Side chains at the interface of a minibinder and a cyclo-ligase

The starting design is a helical minibinder of 89 residues that rests its first, second and fourth helices against the target, 5-formyltetrahydrofolate cyclo-ligase from Amphibacillus. Every structure and outcome here comes from computation, and nothing has been measured.

Target sequence: MMVHSKKVLREKMLSRLKNLSKSKREEINTDLHKQLFIQSDWQQAKTIGITISLNHEWDTWPIIEKAWQEKKNVVVPKCNPIDRSMTFHQISSKDDLEVQYYHLMEPIESKTKKVSADQIDLLIVPGVVFDHNHYRIGHGGGYYDRYLSKVDLQTISLVWQGQLVDKIEINQYDQPVSKLIVSTVN

Starting design: NNSESFDYYEFLDFVRFAATLAKRGIISPDKAKELVKNYKETKGSAPDSLEALYEEAKKTGKPEHREFVRKAARSYKEYDPSFDLSKFQ

This is the structural model for those sequences.
């Protein structure tokens, strides 16, 4: 029943995030981005791993654009749903992405260079619910937990304080992130 | 009631799978669009939708097509231990 409990908690948190006003969401995004850009992990990284944000996720495009302005490499995931693995591919512009059904954007495999985990200096990991031990309830499918179990990477998640809970029930497959950046807006 | 909830991120994972099968020629692009639309319109779930993909893969007569879907079903069970694999034999 742990999976059903996580699904319910995720659904409730997604509803909470959906109900944030546009102006509050913009304030949280701005705060998270500013905090990220002053981290030494960010400043020293030559290659950043990051998702293309969807829906009520914190906006990753300003982060991607900042990385390019700073002449960093940006790598984004392509998910393989058959075995729930991920590969990361370097993108230099929006032209390196293809749009799938329902606005899902992924790198064009034939146009992009695959990048191994040991070449990624900082990975920005998405999630919906977080606890103070840096565990998360993600977007489903277990892609990041599976990826992180096989690699050793510096990881940061961008978190609004309303996404923090006291404790998430975890199993042997759940992987924490190295650091949370928390916005206390509100 | 868990059976009535709609998980948008579980839906997006199904979208990835349907697109992958279409790119590999296991189902047509039109069938992939149809299955994705039906999932969303009926507030479906990944178990029911994986079953629908399995039935489509069976129609090709190629065992490797069925095995692609069976592998995805086994991976889903790792995520959701309550998932019943008996329909993917």
């Amino acid at each position: 029943m742990m999976v059903h409990s996580k699904k319910v908690l995720r659904e409730k948190m997604l509803s909470r995030l959906k109900n944030l006003s546009k102006s509050k969401r913009e304030e949280i995004n701005t705060d998270l981005h500013k905090q990220l850009f002053i981290q030494s992990d960010w400043q020293q990284a030559k290659t950043i791993g990051i998702t293309i944000s969807l829906n009520h996720e914190w906006d990753t495009w300003p982060i991607i654009e900042k990385a390019w302005q700073e002449k960093k490499n940006v790598v984004v995931p392509k998910c393989n749903p058959i075995d729930r693995s991920m590969t990361f591919h370097q993108i230099s512009s929006k032209d390196d992405l293809e749009v799938q059904y329902y606005h899902l954007m992924e790198p064009i495999e034939s146009k992009t260079k695959k990048v191994s985990a040991d070449q990624i200096d900082l990975l920005i990991v998405p999630g919906v619910v977080f606890d103070h031990n840096h565990y998360r309830i993600g977007h489903g499918g277990g892609y990041y937990d599976r990826y992180l179990s096989k690699v050793d990477l510096q990881t940061i998640s961008l978190v609004w304080q309303g996404q923090l809970v006291d404790k998430i029930e975890i199993n042997q497959y759940d992987q924490p992130v190295s650091k949370l950046i928390v916005s206390t807006v509100n | 009631n868990n059976s009535e909830s709609f998980d948008y991120y579980e839906f997006l994972d199904f979208v990835r799978f349907a697109a992958t099968l279409a790119k590999r020629g296991i189902i047509s692009p039109d069938k992939a669009k149809e299955l994705v639309k039906n999932y969303k319109e009926t507030k479906g779930s990944a178990p029911d939708s994986l079953e629908a993909l399995y039935e489509e893969a069976k129609k090709t007569g190629k065992p490797e097509h069925r095995e692609f879907v069976r592998k995805a079903a086994r991976s889903y069970k790792e995520y959701d231990p309550s998932f019943d694999l008996s329909k993917f034999q």

The binder's first helix runs past several target loops, mixing nonpolar contacts with salt bridges. Its second helix lies against target Tyr101 and Tyr102, while its fourth reaches from target Ile82 and Arg84 to the loop holding Gly140 and Gly141. Each round mutates the running best, initially this design, and is judged against it. Mutated residues always belong to the binder.

Problem 1. Glu10, in the first helix, forms a salt bridge with target Lys7. How does binding shift, if at all, with Glu10 to Trp?

Solution. Predicted binding doesn't shift, so the starting design stays. The tryptophan finds no lasting partner, and the binder settles differently, losing some contacts while gaining others at target Tyr101 and Tyr102. These gains may offset the lost salt bridge.

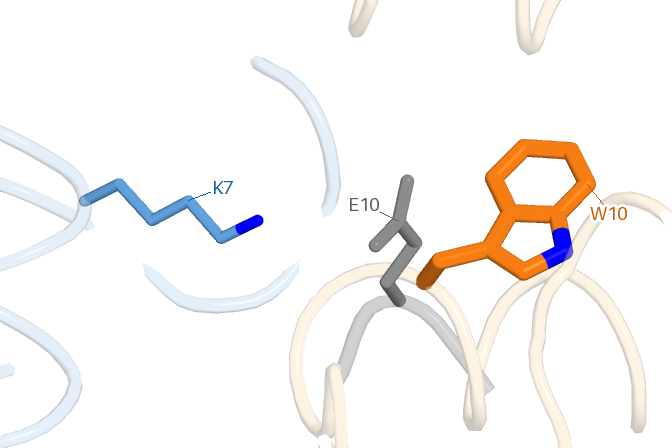
Glu10 to Trp, with the old side chain in gray, the new one in orange and target Lys7 in blue. Here and below, any dashes link polar atoms that lie close in one sampled model; the description keeps to bonds found in a majority of the models.

Problem 2. Pro29, in the second helix, only grazes target Tyr101. Is Pro29 to Ser positive, negative or null for affinity?

Solution. Null, the prediction says, and proline stays. Serine meets the tyrosine just as faintly, which suggests that this position contributes little.

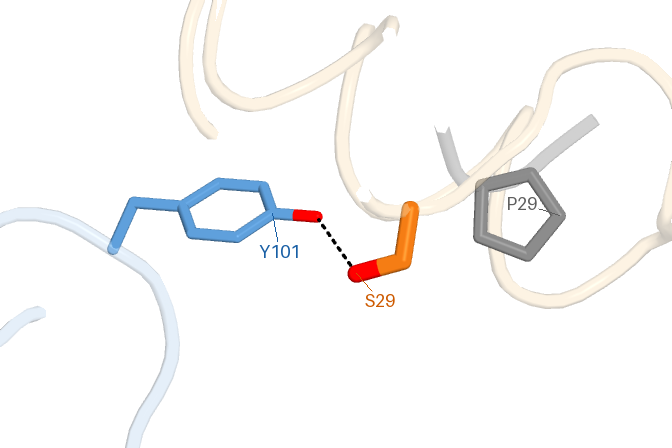
Pro29 to Ser, with target Tyr101.

Problem 3. Ser75, in the fourth helix, hydrogen-bonds to the backbone of target Ile82 and leans on target Arg84. How does Ser75 to Thr look for binding?

Solution. Unremarkable, with computed binding unchanged, so serine remains. Threonine keeps the Arg84 contact but loses the hydrogen bond, which therefore seems dispensable.

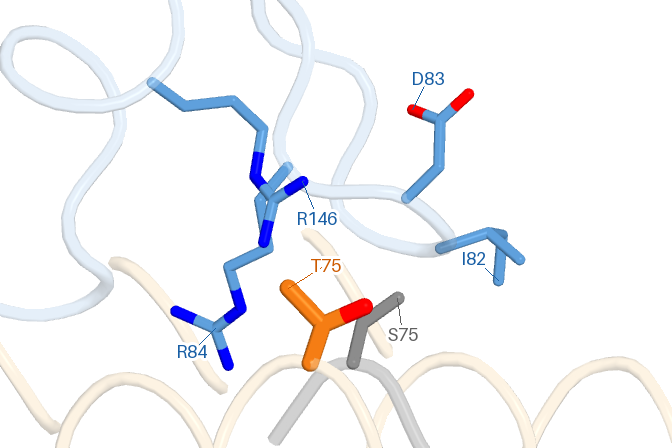
Ser75 to Thr, with target Ile82, Asp83, Arg84 and Arg146.

Problem 4. Phe17, in the first helix, lies against target Pro81 and Ile82. Would Phe17 to Leu hurt the binder's grip?

Solution. No, it is predicted to improve it, and Leu17 joins the running best. Leucine keeps the contact with target Pro81 and gives up Ile82. A smaller nonpolar side chain may fit this loop more comfortably than a rigid aromatic ring.

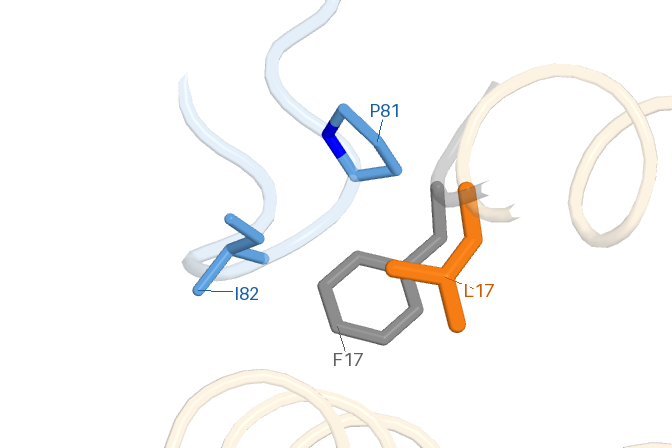
Phe17 to Leu, with target Pro81 and Ile82.

Problem 5. Binder Pro29 still sits at the fringe of target Tyr101. Which way, if any, does binding move with Pro29 to Glu?

Solution. Modelled binding doesn't move, and the mutation is set aside. Glutamate also just brushes the ring, probably too lightly for its charge to matter.

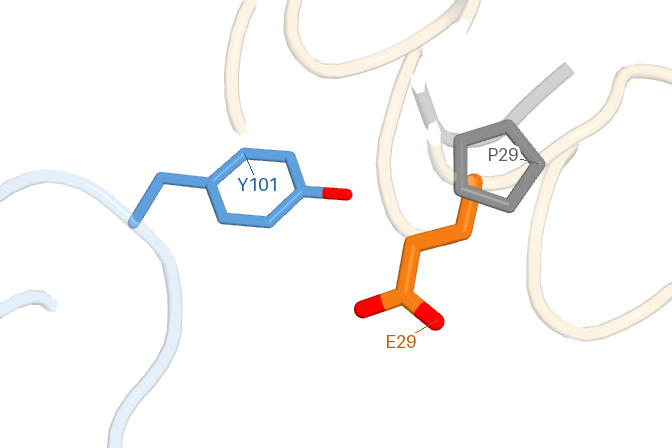
Pro29 to Glu, with target Tyr101.

Problem 6. Ala32, in the second helix, makes only glancing contact with target Tyr101. How would you rate Ala32 to Ser for affinity: positive, negative or null?

Solution. Null is the expectation, so alanine stays. Serine has no stable contact, and binder Lys23 loses both its salt bridge to target Glu98 and its closeness to the like-charged target Lys78. Those changes may roughly cancel.

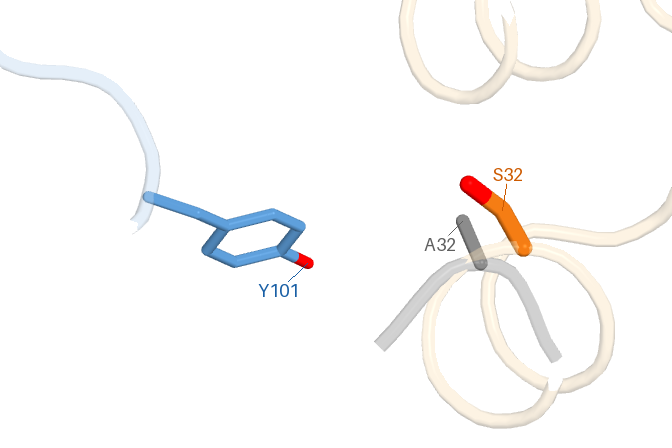
Ala32 to Ser, with target Tyr101.

Problem 7. Ala72, in the fourth helix, is just within reach of target Pro81, Ile82 and Arg84. What is the outlook for binding with Ala72 to Leu?

Solution. Poor; predicted binding deteriorates, and alanine is kept. Leucine presses on target Ile82, but along the same helix Lys71 leaves that residue, Ser75 leaves target Arg84, and Glu78 loses its salt bridge to target Arg146. Despite gains elsewhere, the added bulk seems to unseat the helix.

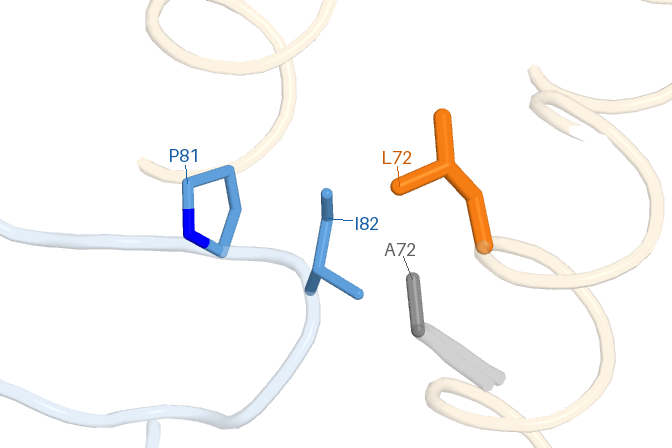
Ala72 to Leu, with target Pro81 and Ile82.

Problem 8. Arg16, in the first helix, contacts target Cys79, Pro81 and Leu104 and pairs with target Glu106. Tyr79, in the fourth, hydrogen-bonds to target Arg10 and covers target Gly140. Would Arg16 to Phe together with Tyr79 to Arg loosen the grip?

Solution. Yes, the pair is predicted to weaken binding and is dropped. Phe16 retains target Pro81 and Leu104 but loses Cys79 and the salt bridge. Arg79 trades the tyrosine's contacts for target Gly141, Gly142 and a salt bridge to Asp145. The lost polar contacts may outweigh the gains, though neither mutation can be blamed alone.

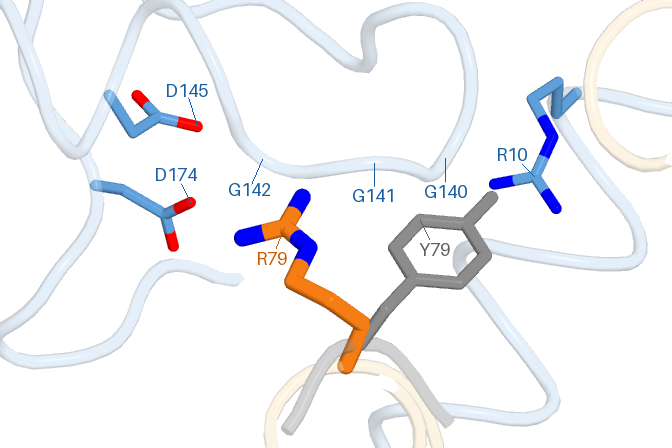
Tyr79 to Arg, with target Arg10, Gly140, Gly141, Gly142 and Asp145.

Problem 9. Tyr76, in the fourth helix, hydrogen-bonds to target Lys7, and the binder's own Pro81, in the following loop, touches target Val3. How does binding shift, if at all, with Tyr76 to Phe and Pro81 to Asp?

Solution. No shift is predicted, and neither is kept. Phe76, lacking the hydroxyl, rests on target Arg84, while Asp81 has no regular partner. Binder Lys71 gains target Asp83, so new contacts may balance the old.

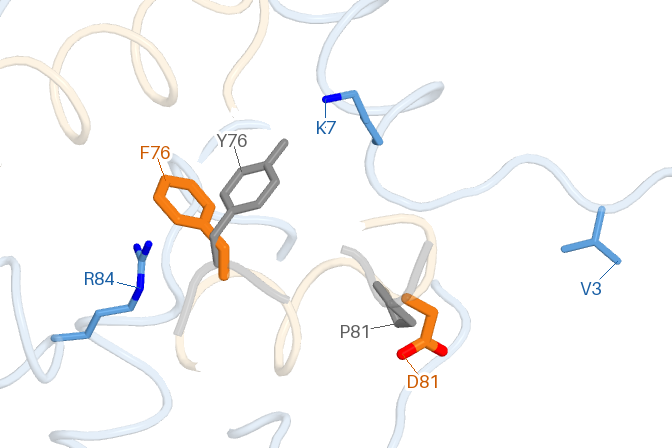
Tyr76 to Phe and Pro81 to Asp, with target Val3, Lys7 and Arg84.

Problem 10. Binder Leu17 sits against target Pro81, and binder Tyr79 engages target Arg10 and Gly140. Is Leu17 to Ser with Tyr79 to Gln positive, negative or null for affinity?

Solution. Negative, as computed, so the running best stands. Ser17 only skims target Pro81, and Gln79 hardly reaches target Gly141. Both smaller, polar replacements offer less surface for packing, a plausible cause, although their shares cannot be separated.

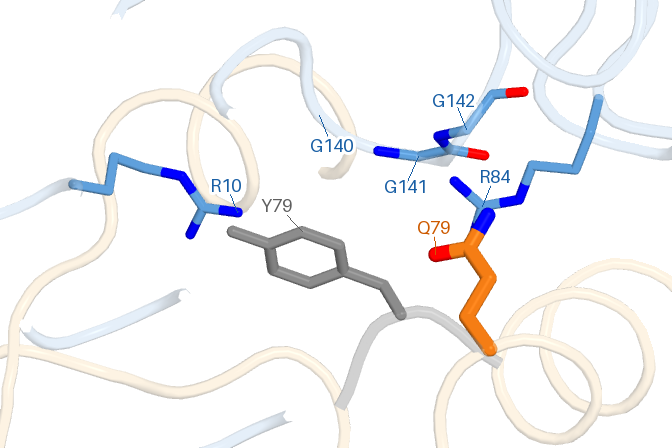
Tyr79 to Gln, with target Arg10, Arg84, Gly140, Gly141 and Gly142.

Problem 11. Asp13, in the first helix, forms a salt bridge with target Arg84 and both touches and hydrogen-bonds to target Tyr143. How does Asp13 to Glu look for binding?

Solution. Unremarkable: predicted binding is unchanged, and aspartate stays. Glutamate makes the same contacts, though binder Tyr79 slips off target Gly140. The site apparently has room for a longer acid.

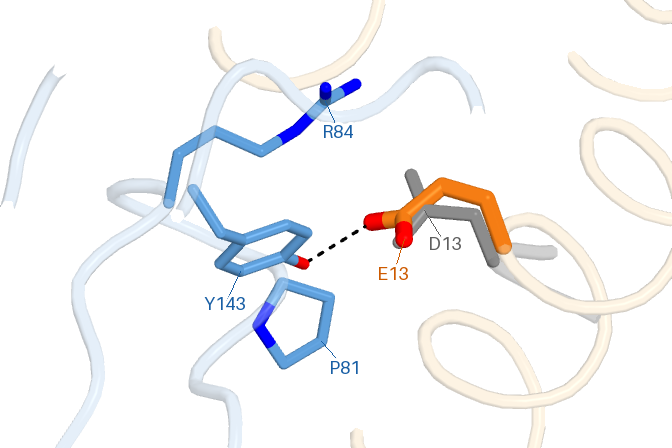
Asp13 to Glu, with target Pro81, Arg84 and Tyr143.

Problem 12. Phe68, in the fourth helix, rests on target Ile82. Would Phe68 to Thr hurt the binder's hold?

Solution. No, predicted binding improves greatly, and Thr68 enters the running best. Threonine still meets Ile82. Binder Val15 gains target Tyr102, binder Tyr76 gains target Arg84, and binder Lys23 is no longer close to target Lys78. Removing the bulky ring may let the whole binder settle better.

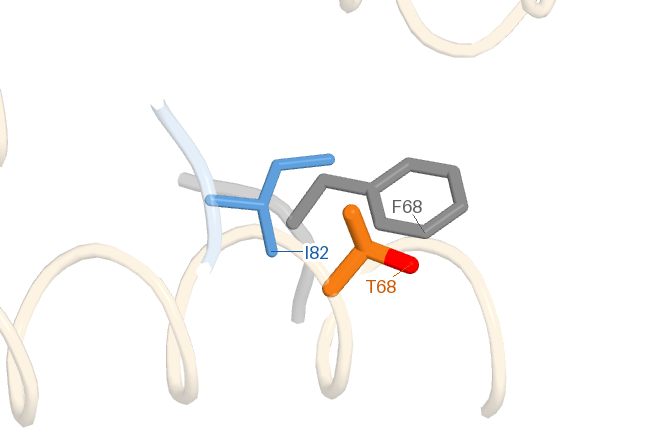
Phe68 to Thr, with target Ile82.

Problem 13. With Thr68 in place, binder Asp13 still holds target Arg84 and Tyr143. Does Asp13 to Glu shift binding in this setting?

Solution. It doesn't, by the prediction, and aspartate again stays. Glutamate keeps the Tyr143 hydrogen bond and touches Arg84 without a salt bridge, while binder Ser75 and Tyr76 lose contacts nearby. That salt bridge appears not to be essential.

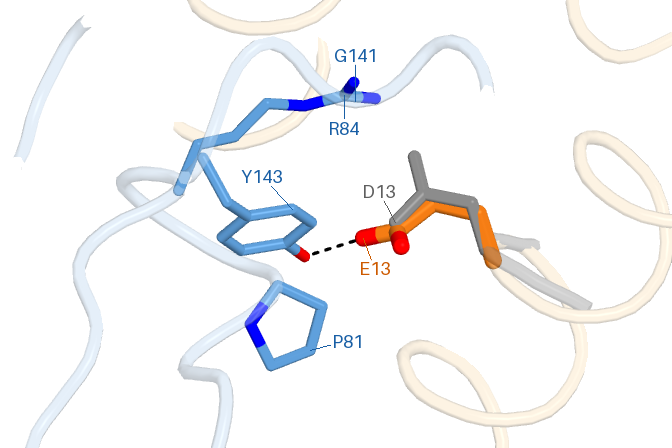
Asp13 to Glu, with target Pro81, Arg84, Gly141 and Tyr143.

Problem 14. In the running best, neither Pro29 nor Ala46, in the third helix, keeps contact with the target. Do Pro29 to Glu and Ala46 to Tyr together rate as positive, negative or null for affinity?

Solution. Positive, as modelled, and both are carried forward. Glu29 brushes target Tyr101, while Tyr46 is long enough to hydrogen-bond to target Arg84. Since Pro29 to Glu alone was neutral in round 5, the tyrosine is the likelier cause, though that comparison used an earlier design.

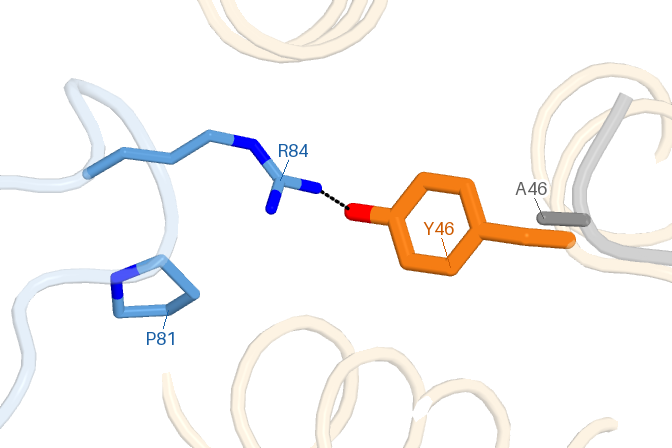
Ala46 to Tyr, with target Pro81 and Arg84.

Problem 15. Glu4, in the binder's opening loop, grazes target Glu11 and Ser15, while Asp30, in the second helix, has no lasting target partner. How do Glu4 to Asp and Asp30 to Glu look for binding?

Solution. Unremarkable, with no change expected, so neither is adopted. Neither new residue holds on to the target, and swapping one acid for another at such peripheral sites probably alters little.

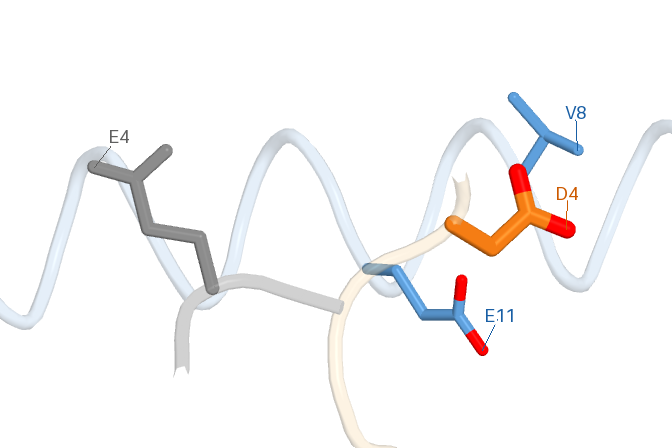
Glu4 to Asp, with the old binder laid onto the new pose beside target Val8 and Glu11.

Problem 16. Asp80, just past the fourth helix, forms a salt bridge with target Lys7. Would Asp80 to Pro hurt the grip?

Solution. Yes, computed binding weakens, and aspartate is retained. Proline finds no steady partner, and neighbouring Tyr79 comes away from target Gly140 and Gly141. Losing the charge and stiffening the backbone probably cost more than a new backbone hydrogen bond from binder Ser75 to target Arg146 returns.

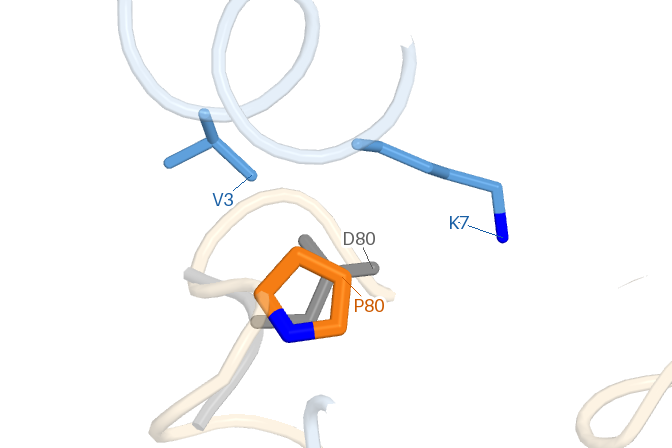
Asp80 to Pro, with target Val3 and Lys7.

Problem 17. Lys33, in the second helix, lies along target Tyr101. How does binding shift, if at all, with Lys33 to Leu?

Solution. It is predicted to hold steady, so lysine stays. Leucine lies against the same ring, suggesting that this contact uses the hydrocarbon part of lysine more than its charge.

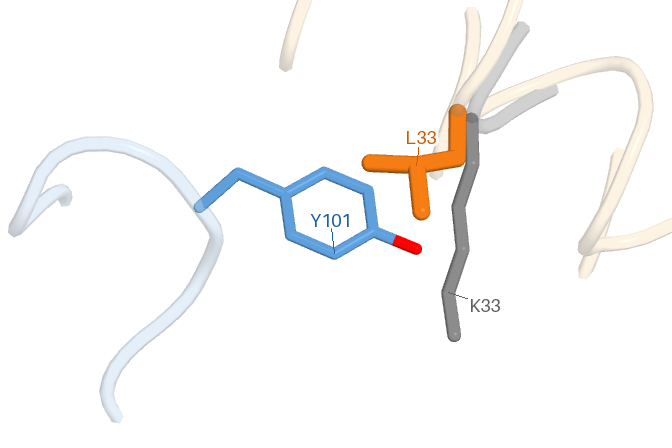
Lys33 to Leu, with target Tyr101.

The best design overall comes from round 14 and is predicted to bind far better than the start. It carries Phe17 to Leu, Pro29 to Glu, Ala46 to Tyr and Phe68 to Thr.

Final design: NNSESFDYYEFLDFVRLAATLAKRGIISEDKAKELVKNYKETKGSYPDSLEALYEEAKKTGKPEHRETVRKAARSYKEYDPSFDLSKFQ

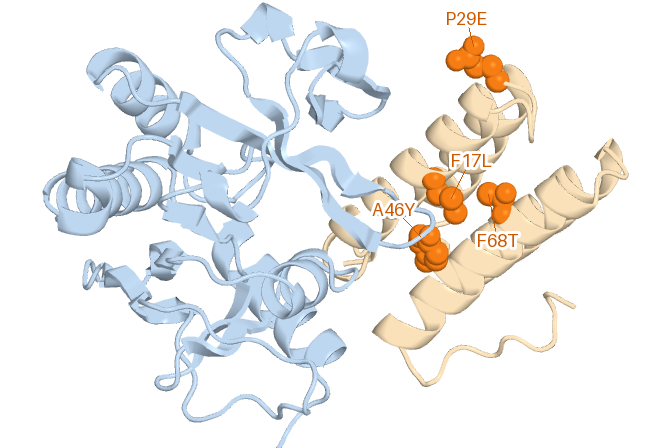
The final complex, with the target in pale blue, the binder in pale orange and side chains that differ from the start as orange spheres.

Against the target's Pro81 and Ile82, the predictions favor modest side chains: leucine at binder position 17, alanine at 72 and especially threonine at 68. Greater bulk fares worse at each. They also appear to favor a tyrosine at 46 that reaches target Arg84, and accept either acid at 13, beside target Arg84 and Tyr143.

The predictions further favor keeping binder Asp80 paired with target Lys7, and avoiding proline there. Binder Arg16 against target Cys79 and Pro81, and binder Tyr79 over the target's glycine loop, also seem worth preserving, though that evidence comes from paired mutations. Binder Tyr8, Tyr9, Phe11 and Val15 supply further aromatic and nonpolar contacts but are never varied. Along target Tyr101, binder positions 29, 32 and 33 tolerate the replacements tried, so the predictions put more weight on an uncrowded fit around target Ile82.